Designing a minibinder for a Marinomonas sterol carrier protein

The problem at this site is how to cover a largely nonpolar surface. On the SCP-2 family sterol carrier protein from Marinomonas, helices present flexible methionines, a phenylalanine and an isoleucine, with few polar side chains to orient a partner.

The target sequence is: MSEAKAVFESMLARFDADEADDMEAVFQFDLDDDSNYHLSINEGKCAMAEGEHDDPTVTLSMDLDTLKDVMSGELDGMAAFMQGKIRADGDIMLATKLTQIFPQ

The starting 87-residue binder is: MTREQLKKAAYELIPALKKNKLMSDEELKKFSDHIDKYGDDAPEELTEKEIFDRLMVGAFGYGSLSPKEIKQIEKLLKKIIKEVKNQ

Modelled complex:
Amino acid sequence: MSEAKAVFESMLARFDADEADDMEAVFQFDLDDDSNYHLSINEGKCAMAEGEHDDPTVTLSMDLDTLKDVMSGELDGMAAFMQGKIRADGDIMLATKLTQIFPQ
Amino acid sequence: MTREQLKKAAYELIPALKKNKLMSDEELKKFSDHIDKYGDDAPEELTEKEIFDRLMVGAFGYGSLSPKEIKQIEKLLKKIIKEVKNQ
Repeated sequence: MSEAKAVFESMLARFDADEADDMEAVFQFDLDDDSNYHLSINEGKCAMAEGEHDDPTVTLSMDLDTLKDVMSGELDGMAAFMQGKIRADGDIMLATKLTQIFPQ
Repeated sequence: MTREQLKKAAYELIPALKKNKLMSDEELKKFSDHIDKYGDDAPEELTEKEIFDRLMVGAFGYGSLSPKEIKQIEKLLKKIIKEVKNQ
């Protein structure tokens, strides 16, 4: 199991269905130093898959360490975006909800 | 463009948001505090889009904005960034 896969499985286990109620979205994660993954949210459920999604709502690019630090709360996600450690394309406003949907 | 131009655009956007009644004083303080705390962590060089995105995220993250209000802020910010770039 890749280190990235374990991180995304941990995020999936913490998925907050109440925060994602009525949400239909695909978060594409393009990791600089590992495989890419996408998280698809629909009907209060989240599904994980490796690879590139055909039509992501937002694409987030970062290295694996940044993902780990943001999801653990060691790094503020807004600070990471300001610094350029997270780059976003698409619905970047949706990206601001990431730690609410996938809490620590 | 430069990190200093990002900060200048932010500090021109904040009073424009107040003047147009797009964000409350409390929301604007949170946005201002965000720029004060993290603005110096931005890359030294940024494109117009990179400045635009960072400042839109700041406004959206701290404001309760309708789709109409988001479009208003986008227009204000594009004008401000262009003006700052031409200095």

Every structure and binding effect described here is computed rather than measured. Each mutant is made from, and compared with, the best design so far, the incumbent. At the outset, most contacts come from the binder's second and third helices.

In Tyr38→Leu + Val57→Trp, both helices change. The binder's Tyr38, in helix 2, lies against target Ala79 and Met82, and its Val57, in helix 3, meets target Met78, Phe81 and Ile92. The mutant ranks far worse, and no reliable binding mode emerges. Tryptophan may be too large for the valine's space, though losing the tyrosine could also matter.

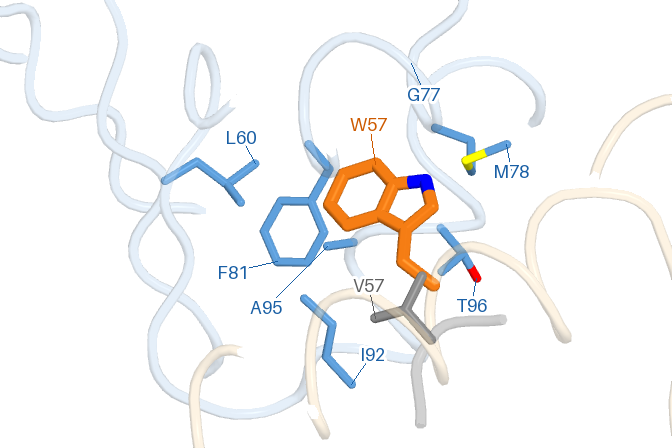
Val57→Trp near target Met78, Phe81 and Ile92, with the old side chain gray, the new one orange and target residues blue. Each close-up shows one of several predicted models, with close polar atoms joined by dashes; the description keeps to bonds found in a majority of the models.

Tyr38→Arg + Arg54→Asp replaces the same tyrosine and a helix 3 arginine that rests on target Phe81 and Met82 and hydrogen-bonds to their backbone. The calculation strongly disfavors the pair and cannot place the binder with confidence. Aspartate is short and cannot donate hydrogen bonds to backbone carbonyls, a plausible cause that this double mutant does not isolate.

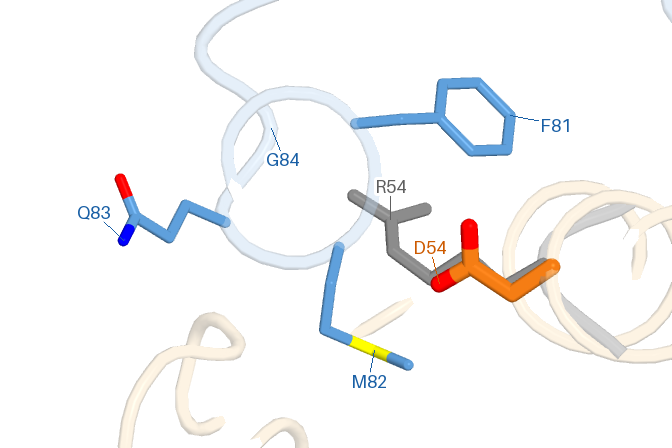
Arg54→Asp, laid onto the earlier design's pose, beside target Phe81, Met82 and Gln83.

Phe60→Lys removes a helix 3 ring that contacts target Met93. It is predicted to be highly deleterious. The binder shifts, its lysine only grazes target Ile92, and its Asp53 and Arg54 lose their hold on Ile92 and Phe81, respectively. A charged side chain probably substitutes poorly for a ring against methionine.

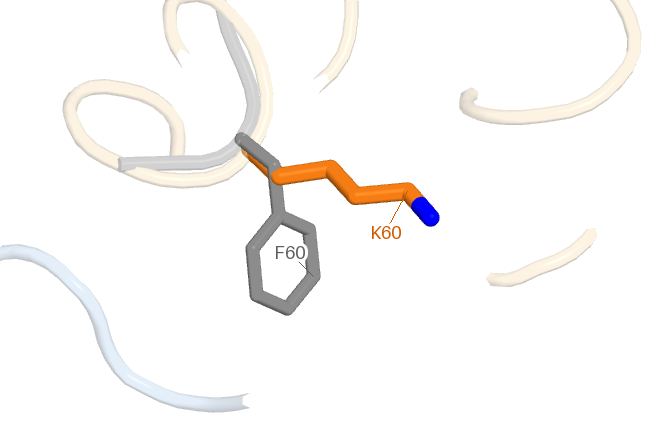
Phe60→Lys, with the old binder laid onto the new pose and no target residue near enough to draw.

Leu13→Phe + Phe60→Lys combines that mutation with one at a helix 1 leucine lacking any consistent target contact. This too ranks far worse. Phe13 stays out of the interface, and although Lys60 reaches target Met93, contacts elsewhere disappear, including the hydrogen bond from binder Arg54 to Phe81. Merely touching Met93 seems insufficient.

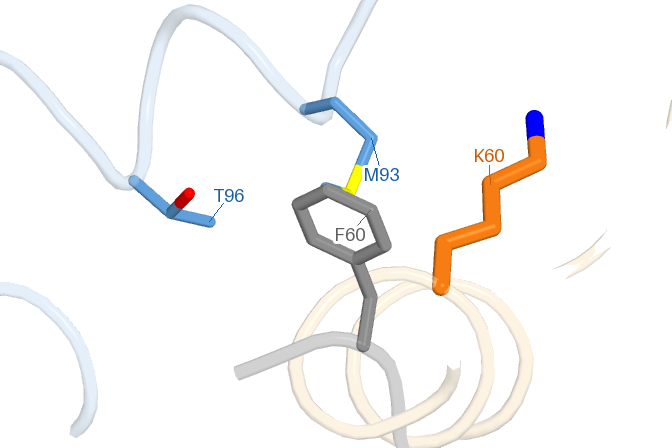
Phe60→Lys beside target Met93 and Thr96.

Lys49→Phe + Gly58→Met alters two helix 3 residues that brush target Asp89 and Met78, respectively. The combination is predicted to be very harmful. Phe49 finds no stable partner, while Met58 lies against target Met78 and Met82, and neighboring contacts are both gained and lost. These changes do not clearly explain so large a penalty.

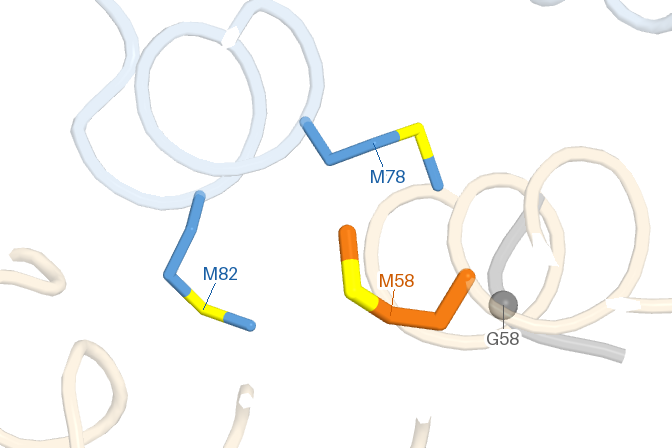
Gly58→Met beside target Met78 and Met82.

Phe60→Tyr + Gly61→Tyr adds a hydroxyl to the ring on target Met93 and replaces an adjacent glycine that has no regular contact. The mutant ranks better and becomes the incumbent. Tyr60 keeps Met93, and Tyr61 spans target Met78 and Thr96, while binder Tyr62 leaves Met78. Broader aromatic coverage is a likely reason, though neither mutation is tested alone.

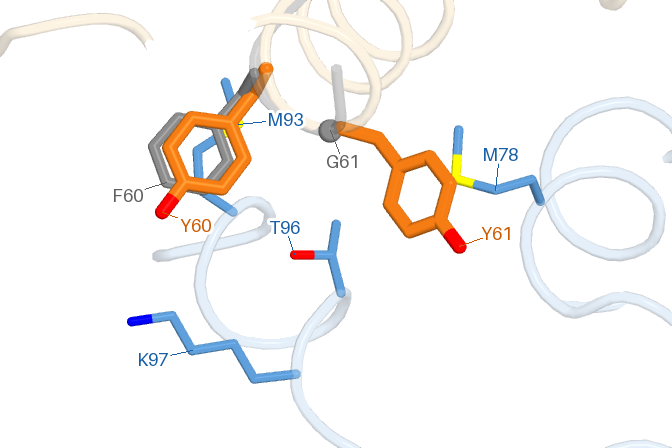
Phe60→Tyr + Gly61→Tyr with target Met78, Met93, Thr96 and Lys97.

Ala42→Asp + Val57→Arg changes a loop alanine touching target Met82 and the valine among Met78, Phe81 and Ile92. The pair is heavily disfavored by the calculation, which finds no dependable pose. Both mutations put charge against nonpolar surface, where the cost of shedding water is probably not repaid.

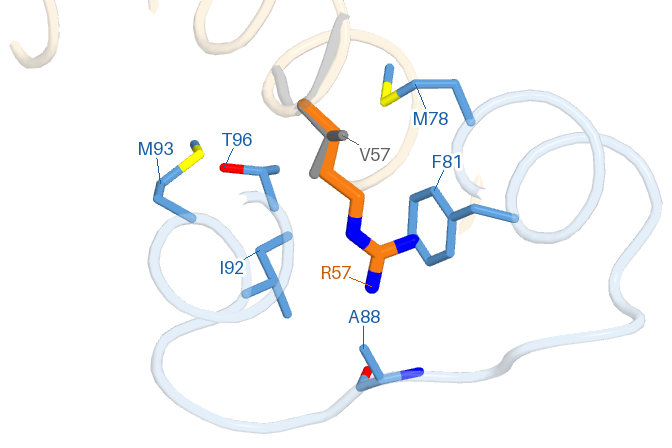
Val57→Arg, laid onto the earlier design's pose, among target Met78, Phe81, Ile92 and Met93.

His34→Tyr + Tyr38→Trp enlarges two helix 2 rings, the first on target Met78 and the second on Ala79 and Met82. The effect is predicted to be neutral, so the incumbent stays. Tyr34 adds Met82, and Trp38 retains the old partners. This side of the interface apparently accepts larger aromatics without rewarding them.

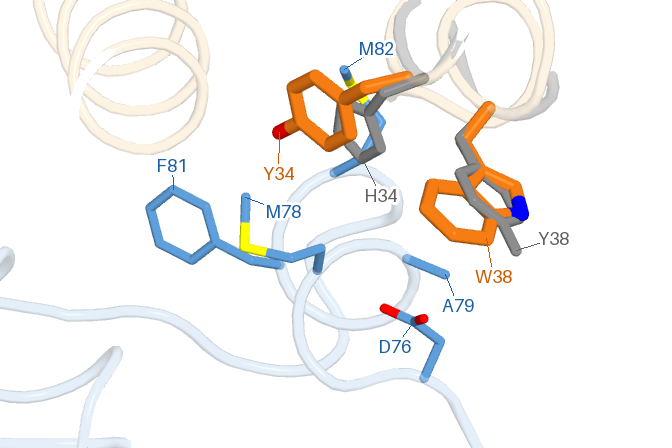
His34→Tyr + Tyr38→Trp near target Met78, Ala79 and Met82.

Gly39→Tyr puts a ring where helix 2 only skims target Met82. It ranks worse. Tyr39 settles on Met82, and binder Tyr38 gains Met78 and a hydrogen bond to target Asp76, but binder Leu6 and Ala42 both lose Met82. The new ring seems to displace packing worth more than it supplies.

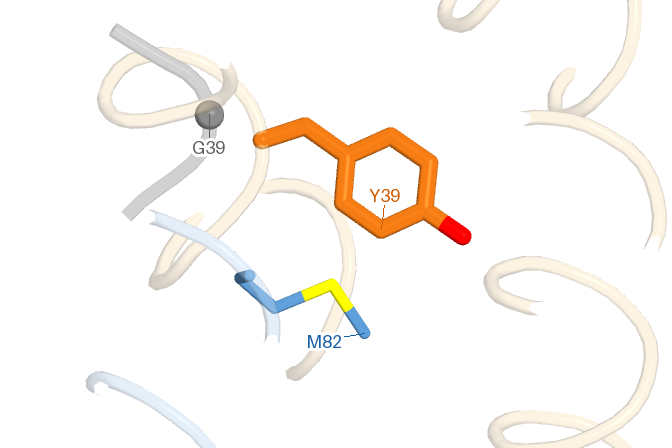
Gly39→Tyr beside target Met82.

Asp41→Thr + Gly58→Leu replaces a helix 2 aspartate against target Gln83 and the glycine that brushes Met78. The calculation favors this mutant, and both mutations are carried forward. Thr41 keeps Gln83, Leu58 lightly touches Met78 and Met82, binder His34 gains Ala79, and binder Tyr38 loses Met82. The contacts offer no clear explanation. Removing an interfacial charge may help, as may replacing glycine within a helix, although methionine at 58 belonged to a pair that fared much worse.

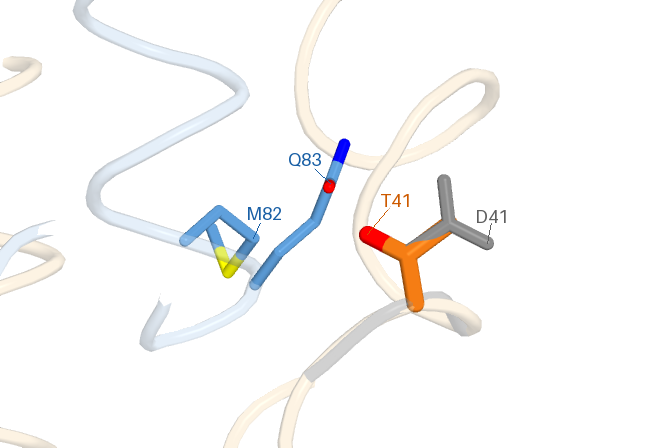
Asp41→Thr beside target Met82 and Gln83.

His34→Phe makes the ring on target Met78 and Ala79 nonpolar. The change is predicted to be harmless but brings no gain, and it is not kept. Phe34 holds both contacts and adds Met82, as tyrosine did. Perhaps that methionine is already adequately covered.

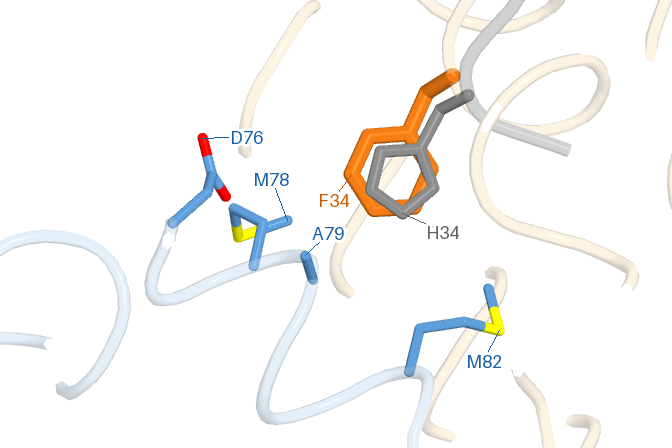
His34→Phe with target Asp76, Met78, Ala79 and Met82.

Val57→Ala trims the side chain facing target Met78, Phe81 and Ile92. This is predicted to be beneficial, giving a new incumbent. Ala57 retains only Phe81, and binder Met56 loses Met93. In exchange, the binder's Tyr60 reaches target Ile92, its Tyr61 re-engages Thr96, and its Ile70, in helix 4, meets Met93. A smaller residue, which also suits a helix better, probably lets its neighbors seat more closely.

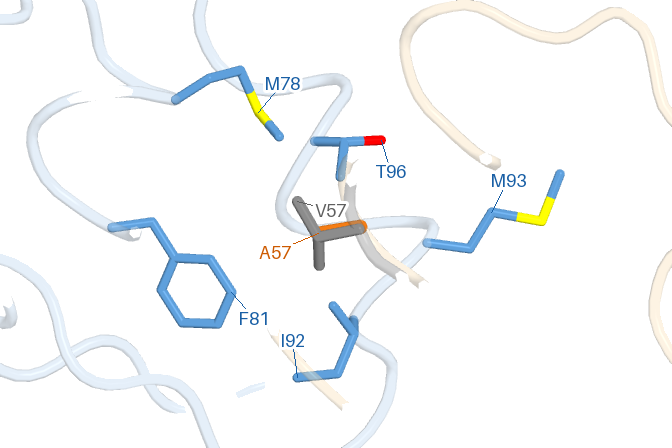
Val57→Ala among target Met78, Phe81, Ile92, Met93 and Thr96.

Asp53→Tyr changes a helix 3 residue that by now only grazes target Phe81 and Ile92. The mutant ranks worse, even though tyrosine makes fuller contact with both. The contacts do not account for the loss.

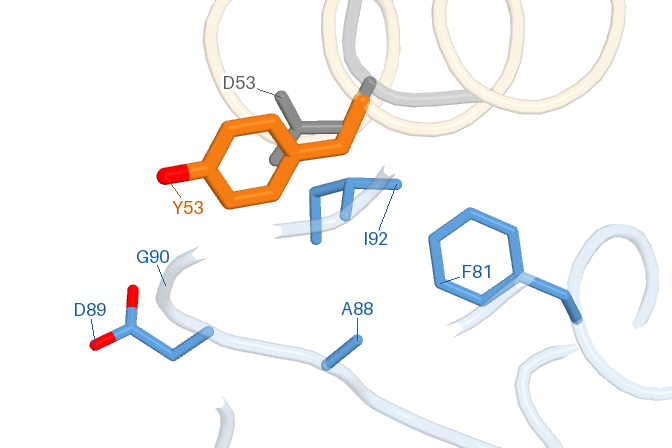
Asp53→Tyr near target Phe81, Asp89 and Ile92.

Ala42→Arg + Ile70→Phe enlarges the loop residue on target Met82 and the helix 4 residue on Met93. Together they are predicted to be strongly deleterious. Phe70 keeps Met93, whereas Arg42 makes only glancing contact with target Met82, Gln83 and Gly84, and other binder residues close on Met82. Arginine may not fit the alanine's niche, but Phe70 could share the blame.

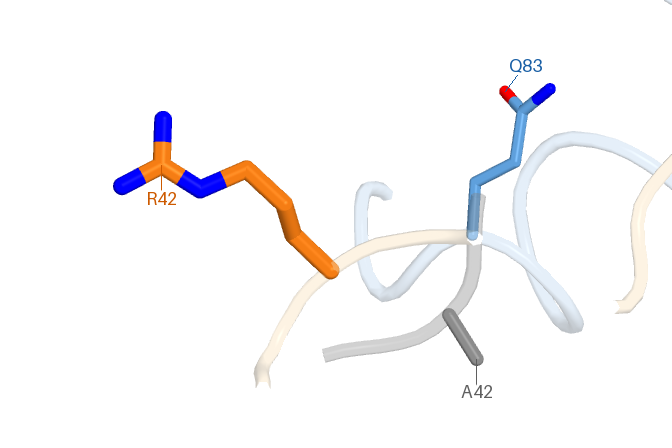
Ala42→Arg near target Gln83, with the old binder laid onto the new pose.

Ala57→Ile puts a branched side chain where alanine touches target Phe81. It is disfavored by the calculation. Isoleucine reaches Met78 and Thr96 as well as Phe81, but its bulk presumably hinders close seating of helix 3, consistent with alanine outranking valine.

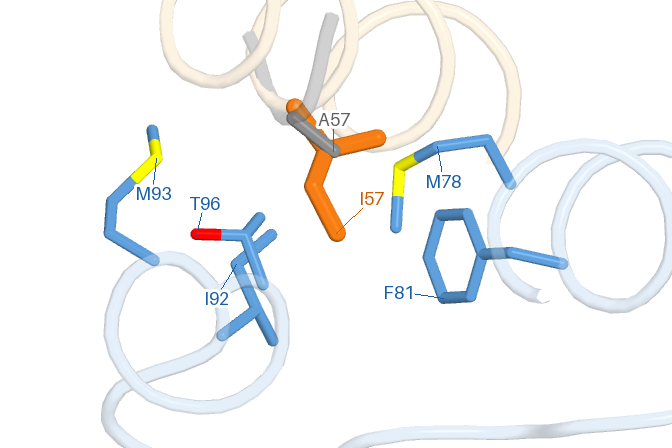
Ala57→Ile among target Met78, Phe81, Ile92 and Thr96.

His34→Met + Ala42→Leu replaces the ring on target Met78 and Ala79 and the alanine on Met82. The mutant ranks far worse. Both new residues contact Met82, as do binder Tyr38 and Leu58, but binder Leu6 loses it, Arg54 loses its hydrogen bond to that residue's backbone, and Tyr61 leaves target Thr96. Crowding around Met82 is a reasonable inference, with neither mutation singled out.

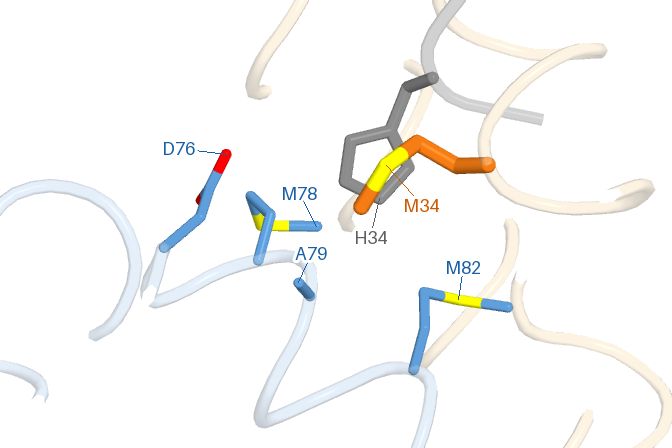
His34→Met with target Asp76, Met78, Ala79 and Met82.

The best design overall carries Asp41→Thr + Val57→Ala + Gly58→Leu + Phe60→Tyr + Gly61→Tyr. It ranks far better than the start, and its interface is predicted with confidence.

Its sequence is: MTREQLKKAAYELIPALKKNKLMSDEELKKFSDHIDKYGDTAPEELTEKEIFDRLMALAYYYGSLSPKEIKQIEKLLKKIIKEVKNQ

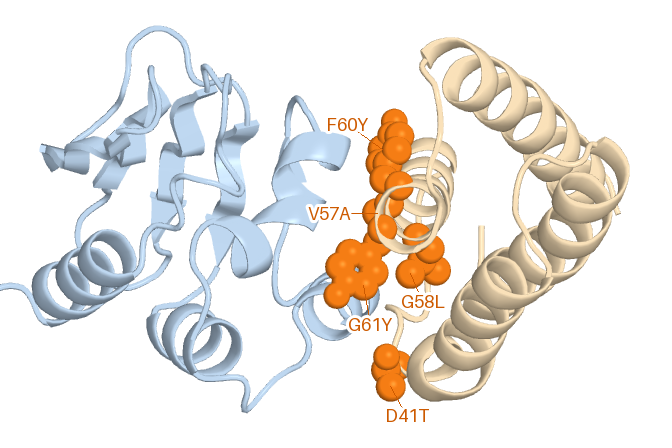
The final complex, with the target pale blue, the binder pale orange and side chains that differ from the start as orange spheres.

The predictions favor a binder whose third helix lies snugly across the target's nonpolar patch. That means a small residue at binder position 57 against target Phe81, aromatics at 60 and 61 covering Met78, Ile92, Met93 and Thr96, and a retained Arg54 hydrogen-bonding to the backbone of Phe81 and Met82. On the binder's side, Thr41 and Leu58 are favored as a pair, Leu6 and Ala42 cover target Met82, Ile70 meets target Met93, and positions 34 and 38 tolerate different aromatic rings.

The predictions argue against lysine at binder position 60, bulk at 57, and tyrosine at 39 or 53. Larger or charged residues at 42, arginine at 57 and aspartate at 54 also look unfavorable, though that evidence comes only from double mutants. Extra contacts alone are a poor guide here: a side chain seems to help when it also lets its neighbors fit.